# Edits to a minibinder against a PPOX class F420-dependent oxidoreductase

The target was a PPOX class F420-dependent oxidoreductase from Actinomycetes.

Target sequence: MTATTDEELERLGAATYVSLTTFRRDGRAVATPVWASREADALWVWTEAGSGKVKRLHHDSRVLLAPCDARGRLQGAHVEGTARVSSAPEDLERVTRLHAAKYRLAFHAWRTLGRLVRGLPEYVAVEITLP

Starting binder sequence: SEEDRKIQKKLANDLVAIYYNVIMREGYSKKESLDAFAKQIKGLKGKIKYLKKEGNPKDAFPIFMFELYLLFFQKLYEIVSKE

Here is the predicted structure of the unmutated complex.
């Protein structure tokens, strides 16, 4: 991992919200704010398996990342990344542990809230690596 | 308490901002969303009323969380209904 890549992961991992851009089959970009947590050489995102962003990642693993506020307004420059969607138990354990440490009560609330809005949602881990 | 309410409001606003962006960006139906929110609001109001009448100290944290979720759905309903 290069020093520049380490600096970008540090910047993104320190941000409360990260704008995650994924791409439709027609090439159109869709950006949504997400929680993201860094561990080693990757950023980890925890999201619903049935979400639009996960569907798009199955077609195109390219992503753009930038720090943002809760409304998705950008607070820094975009960087390119590659996403790997995983439902593996060890990856789900990793991302939930990282989010619990970073987001604390808000993570508990979001986790429970998803169940209320969408019933019994299934979640996936998304591992994002930078070039 | 007053401090608990401030925490609930802050958390609810943050959750609404994230969740609203998901709803609007993913193309969810306005009618279906409003119907779902209204059902959750009704259920949460009933749960909170019941637990407060029981007065069991063990319910303090569950009540705190249900009040947070009630605020969340009420704010979402208001925002989406104005679309």
């Amino acid at each position: 991992m290069t020093a520049t890549t380490d600096e970008e992961l540090e910047r993104l991992g320190a941000a409360t919200y990260v704008s995650l851009t994924t791409f439709r089959r027609d090439g159109r970009a869709v950006a949504t704010p997400v929680w993201a947590s860094r561990e080693a050489d990757a950023l980890w995102v925890w999201t619903e398996a049935g979400s639009g962003k996960v569907k798009r990642l199955h077609h195109d693993s390219r992503v753009l990342l930038a720090p943002c506020d809760a409304r998705g307004r950008l607070q820094g420059a975009h960087v390119e990344g590659t996403a790997r969607v995983s439902s593996a138990p060890e990856d789900l354990e990793r991302v939930t542990r990282l989010h619990a440490a970073k987001y604390r009560l808000a993570f508990h609330a979001w986790r429970t809230l998803g169940r209320l809005v969408r019933g019994l949602p299934e979640y996936v881990a998304v591992e994002i690596t930078l070039p | 308490s007053e401090e608990d309410r401030k925490i609930q409001k802050k958390l609810a606003n943050d959750l609404v901002a994230i969740y609203y962006n998901v709803i609007m960006r993913e193309g969810y139906s306005k009618k279906e969303s409003l119907d779902a929110f209204a059902k959750q609001i009704k259920g949460l109001k009933g749960k909170i009323k019941y637990l407060k009448k029981e007065g069991n100290p063990k319910d303090a944290f569950p009540i705190f969380m249900f009040e947070l979720y009630l605020l969340f759905f009420q704010k979402l309903y208001e925002i989406v209904s104005k679309e």

All structures and binding outcomes described here were computed, and none was measured.

## R25A

Binder R25, in a loop, hydrogen-bonded to the backbone of target A31 and rested against target T32. With alanine in its place, predicted binding was stronger than that of the starting binder, and this mutant became the parent sequence.

A25 made no lasting contact. Elsewhere, binder D14 met target A70 and binder L15 met target W35, while binder N21 and Y28 lost hydrogen bonds and binder Y69 left target L116. The gain may have come from this wider resettling.

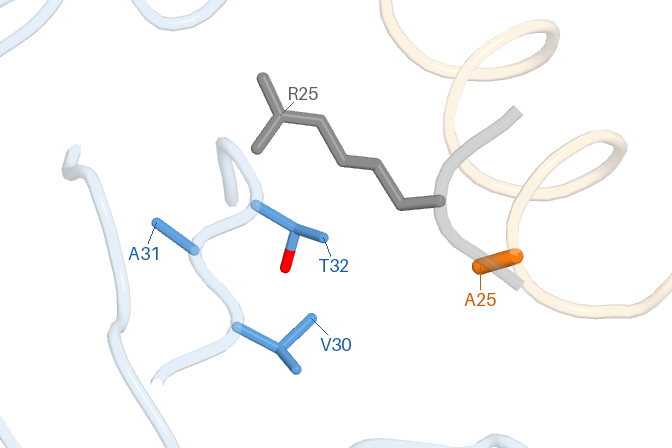
R25A near target V30, A31 and T32, with the old side chain gray, the new one orange and target residues blue. In every panel, a dashed line is a polar contact in that particular model; the text goes by what most predictions agree on, which may be fewer bonds.

## Y69I

Binder Y69, in helix 3, lay against target A109, T112 and L113 and hydrogen-bonded to T112. With Y69I in place, the binder was predicted to bind far worse, and the edit was dropped.

The mutant could not be placed reliably on the target. A short, β-branched side chain probably could not span the surface that the ring had covered.

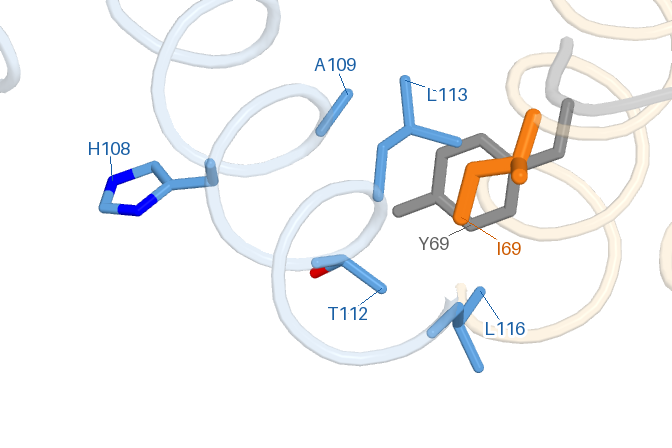
Y69I beside target A109, T112 and L113.

## D14E

In helix 1, binder D14 touched target Y17 and A70 and hydrogen-bonded to Y17. D14E appeared to leave predicted affinity much lower, so aspartate stayed.

No dependable binding geometry emerged. Glutamate keeps the charge but adds a methylene, which suggested a problem of fit.

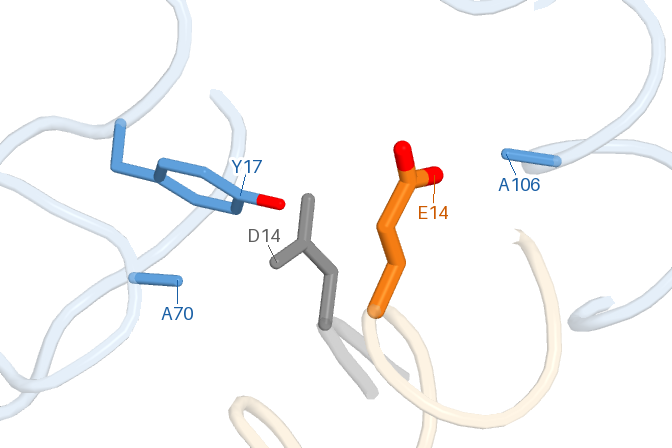
D14E near target Y17, A70 and A106.

## V22T

Binder V22, in helix 1, had no persistent contact with the target. Computed binding of the V22T mutant was on par with that of the parent sequence, which was retained.

Threonine likewise found no steady partner. It resembles valine in shape, and its hydroxyl presumably had little to gain or disturb here.

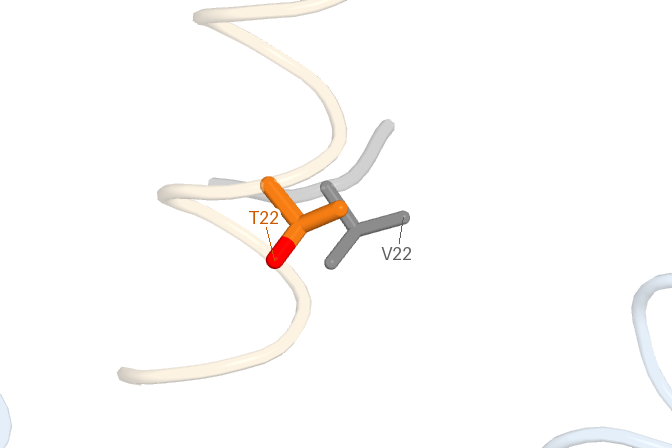
V22T, with no target residue near enough to be drawn.

## Y69F

Y69F removed the hydroxyl through which binder Y69 bonded to target T112, leaving the ring that covered target A109, T112 and L113. The mutant was predicted to bind worse and was set aside.

F69 kept that packing and added target L116. Binder N21 regained its hydrogen bond to the backbone of target R71, but binder D14 lost target Y17 and binder L15 lost target W35. The hydroxyl may have helped to seat the binder.

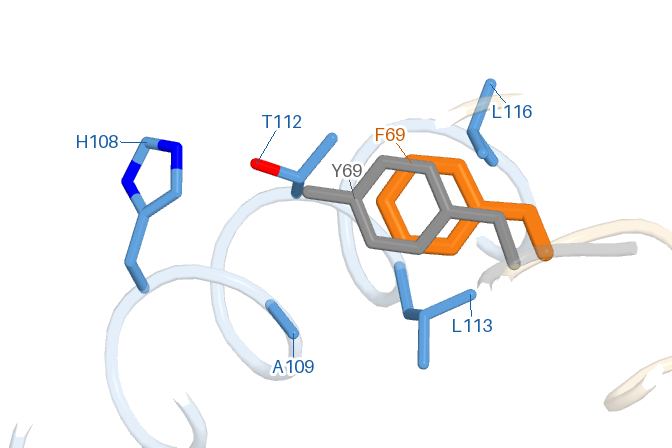
Y69F against target A109, T112, L113 and L116.

## F72M

Binder F72, in helix 3, leaned on target L113. Modelled affinity fell sharply with F72M, and the parent sequence stood.

The complex was too uncertain to show new contacts. Methionine is also hydrophobic, so the loss may have reflected a need for the ring's rigidity and breadth.

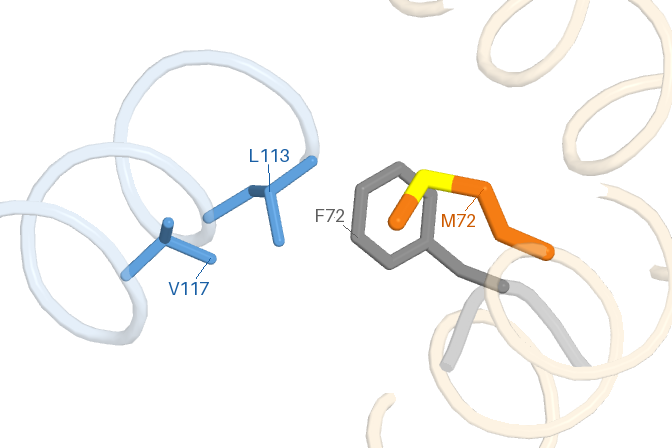
F72M beside target L113 and V117.

## F64I

Earlier in helix 3, binder F64 contacted target L105. Predicted binding of the F64I mutant was far weaker than that of the parent sequence, so phenylalanine was kept.

No trustworthy placement was found. Isoleucine may have fallen short of target L105 or disturbed the binder's own packing.

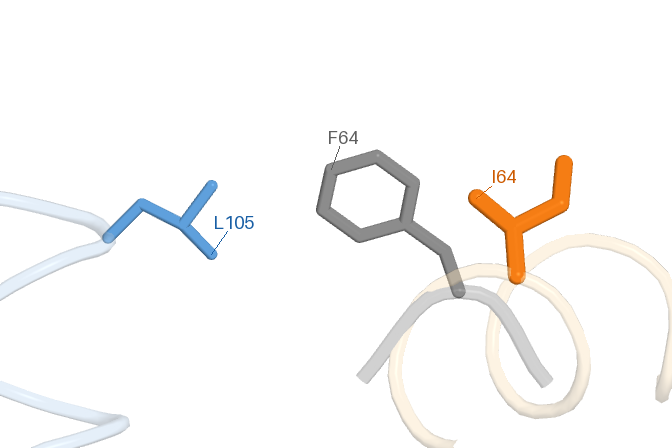
F64I near target L105, with the mutant overlaid on the pose of the parent sequence.

## Y69Q

Y69Q put an amide where the binder's tyrosine had met target A109, T112 and L113. The resulting binder was expected to bind far worse and was not carried forward.

Its position on the target was unresolved. Glutamine can form hydrogen bonds, but that ability apparently could not make up for the missing ring.

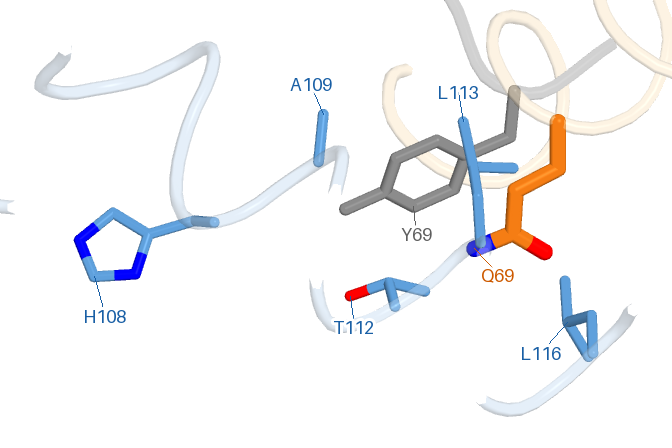
Y69Q near target A109, T112 and L113.

## I18K

Binder I18, in helix 1, sat against target Y17 and W110. I18K left computed affinity far lower and was discarded.

The prediction gave no credible arrangement of the two chains. A likely cause was the cost of burying a charged amine among largely nonpolar side chains.

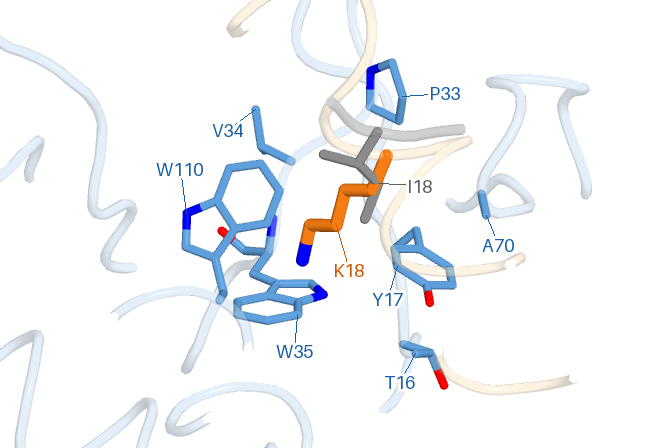
I18K overlaid on the pose of the parent sequence, near target Y17, W35 and W110.

## I18F

I18F replaced the same binder isoleucine, next to target Y17 and W110, with an aromatic residue. Predicted binding was stronger than before, and R25A + I18F became the parent sequence.

F18 kept those partners and also reached target P33, V34 and W35. Binder N21 came to rest on target R71, while binder D14 lost its contacts. The larger ring probably filled this hydrophobic site more completely.

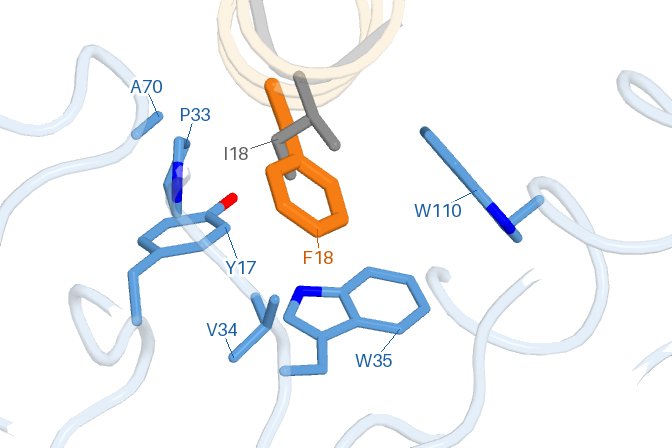
I18F among target Y17, P33, V34, W35 and W110.

## A25R

A25R returned arginine to the binder loop, where alanine had no lasting target contact. With this edit, the binder was predicted to bind better. The new parent sequence thus differed from the start only by I18F.

R25 merely grazed target A31, and binder A17 gained contact with target A70. These small changes did not explain why removing and restoring arginine had each helped, although F18 may have altered the context.

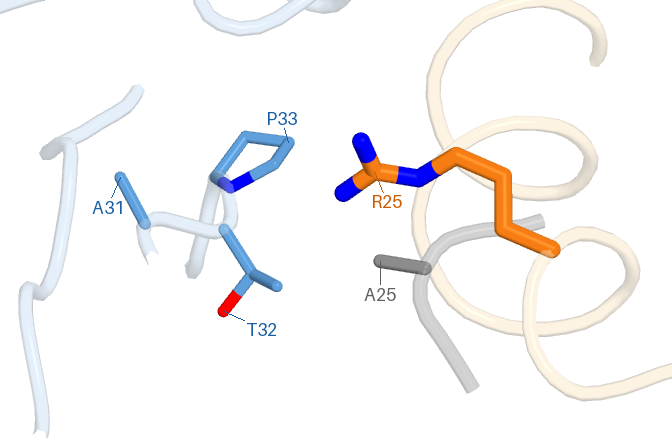
A25R near target A31, T32 and P33.

## N21V

Binder N21, in helix 1, touched target P33 and R71. N21V seemed to leave predicted affinity about where it was, and asparagine remained.

Valine met the same residues, although binder A17 lost target A70. In this background the position apparently supplied packing that did not require an amide.

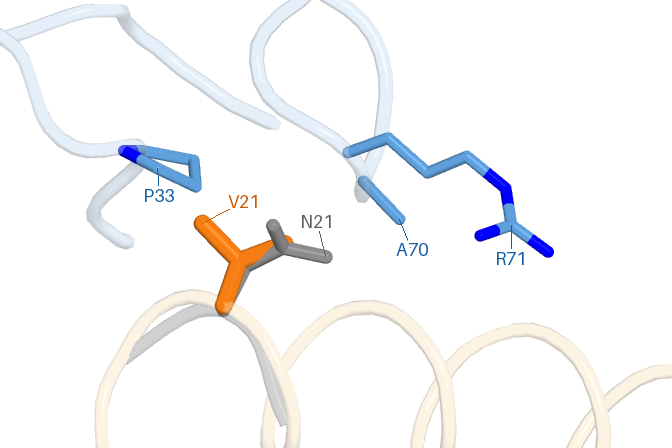
N21V beside target P33, A70 and R71.

## Y69Q with F18 present

Y69Q was next made in the parent sequence carrying F18, where binder Y69 covered target A109, T112 and L113 without the hydrogen bond. Modelled binding was far weaker, and tyrosine was kept.

Q69 touched only target T112. Binder Y28 gained a hydrogen bond to target E48 and binder M65 reached target H108, while binder I23 lost target R118. The loss of nonpolar packing on target A109 and L113 was the likeliest cause.

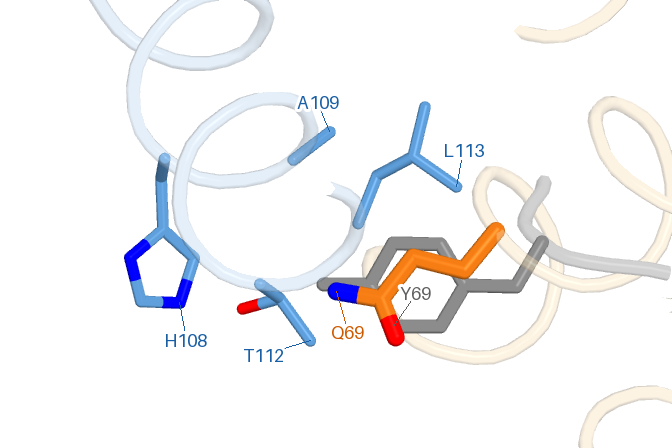
Y69Q beside target H108, A109, T112 and L113.

## L11E

Binder L11, in helix 1, nestled against target L105 and A106. With L11E in place, the binder was predicted to bind far worse, so leucine stayed.

E11 held no stable contact. Other contacts shifted, with gains at binder D14, V22 and E26 and losses at binder A17, F37 and Q40. A carboxylate was probably a poor match for this nonpolar patch, which offered nothing to replace its surrounding water.

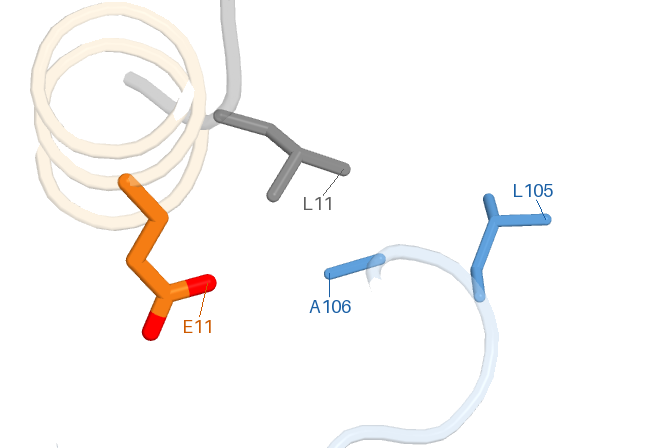
L11E near target L105 and A106.

## Y19W

Binder Y19, in helix 1, lay against target W110 and R118. Y19W left computed affinity essentially unchanged and was not adopted.

Tryptophan kept those contacts and added target L113, G114 and V117. The contacts did not explain why this wider coverage brought no benefit.

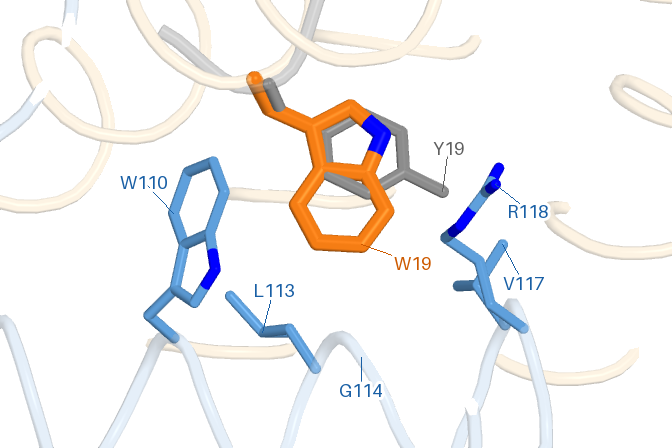
Y19W among target W110, L113, G114, V117 and R118.

## Y69D

Y69D placed a short acidic side chain where binder Y69 had covered target A109, T112 and L113. Predicted binding was much weaker than that of the parent sequence, and the edit was rejected.

The mutant had no well-defined binding mode. Aspartate probably combined the loss of the ring with the cost of a charge against a mostly nonpolar helix face.

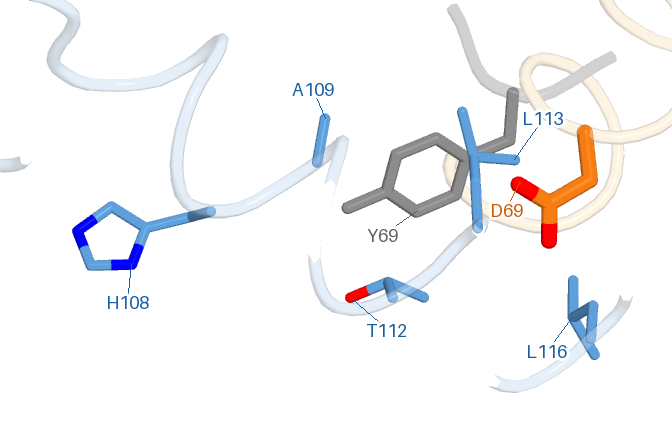
Y69D near target A109, T112 and L113.

## R25T

In the binder loop, R25 only brushed target A31. With threonine there, the binder was expected to bind about as well, and the parent sequence kept arginine.

T25 made no consistent contact, which suggested that the light touch on target A31 had contributed little.

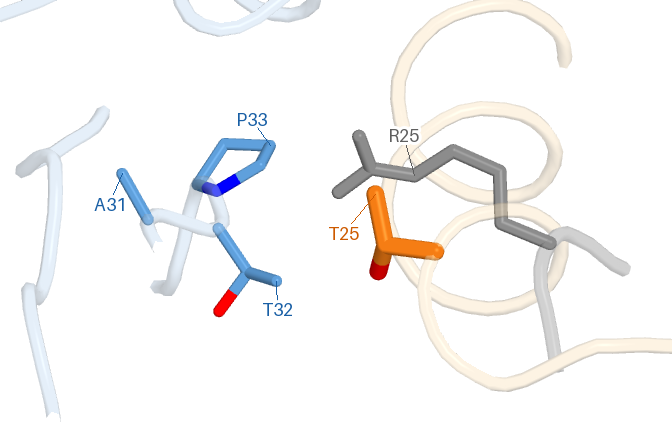
R25T near target A31, T32 and P33.

## I23H

Binder I23, late in helix 1, contacted target W110 and R118. I23H appeared to raise predicted affinity and was carried forward.

H23 retained that packing, reached target E48 and hydrogen-bonded to target R118. Meanwhile, binder V22 lost a contact with target P33, and binder E26 lost its hydrogen bond to the backbone of target G52. The imidazole, both flat and polar, plausibly suited a site where aromatic and charged residues met.

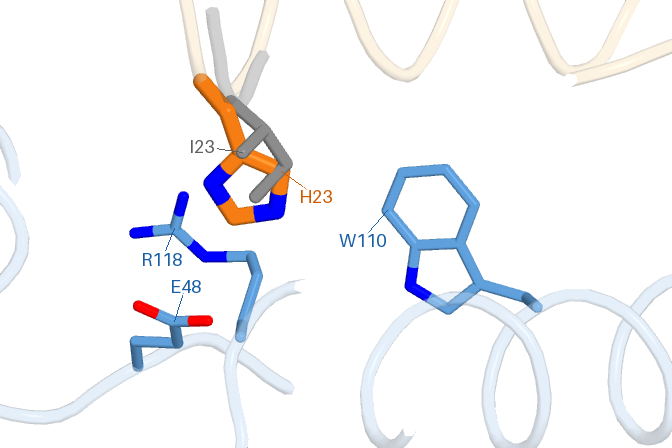
I23H among target E48, W110 and R118.

## I18F + I23H

The best design overall carried I18F + I23H. It was predicted to bind far better than the starting binder, and its interface was modelled with confidence.

Final binder sequence: SEEDRKIQKKLANDLVAFYYNVHMREGYSKKESLDAFAKQIKGLKGKIKYLKKEGNPKDAFPIFMFELYLLFFQKLYEIVSKE

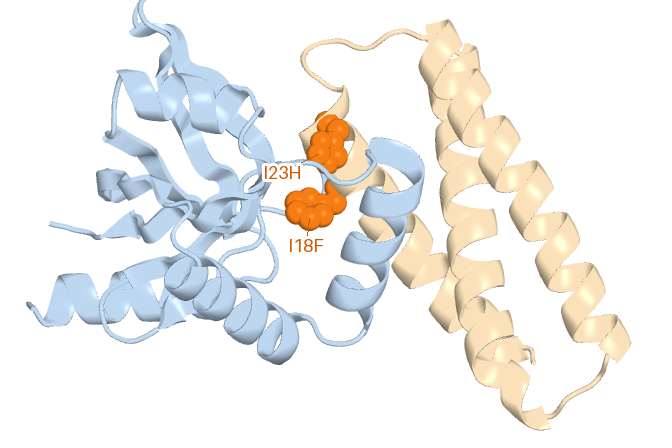
The final complex, with the target pale blue, the binder pale orange and the side chains changed by I18F + I23H as orange spheres.

The predictions favored a largely hydrophobic, aromatic binding face. In binder helix 1, they favored leucine at 11 against target L105 and A106, phenylalanine at 18 in the site lined by target Y17, P33, V34, W35 and W110, and histidine at 23 beside target E48, W110 and R118. Either tyrosine or tryptophan served at binder position 19.

In binder helix 3, they favored tyrosine at 69, with both its ring and its hydroxyl, against target A109, T112 and L113. Phenylalanine was preferred at binder positions 72 and 64, although F64 was not among the final contacts. Binder L15, A17, F37, Q40, F61, M65 and F73 also lined the interface but were never varied.

Binder positions 21 and 22 tolerated the edits tried, and the preference at 25 depended on the background. The predictions disfavored the charged residues tried at binder positions 11, 18 and 69, the removal of rings from helix 3, and a longer acidic side chain at 14.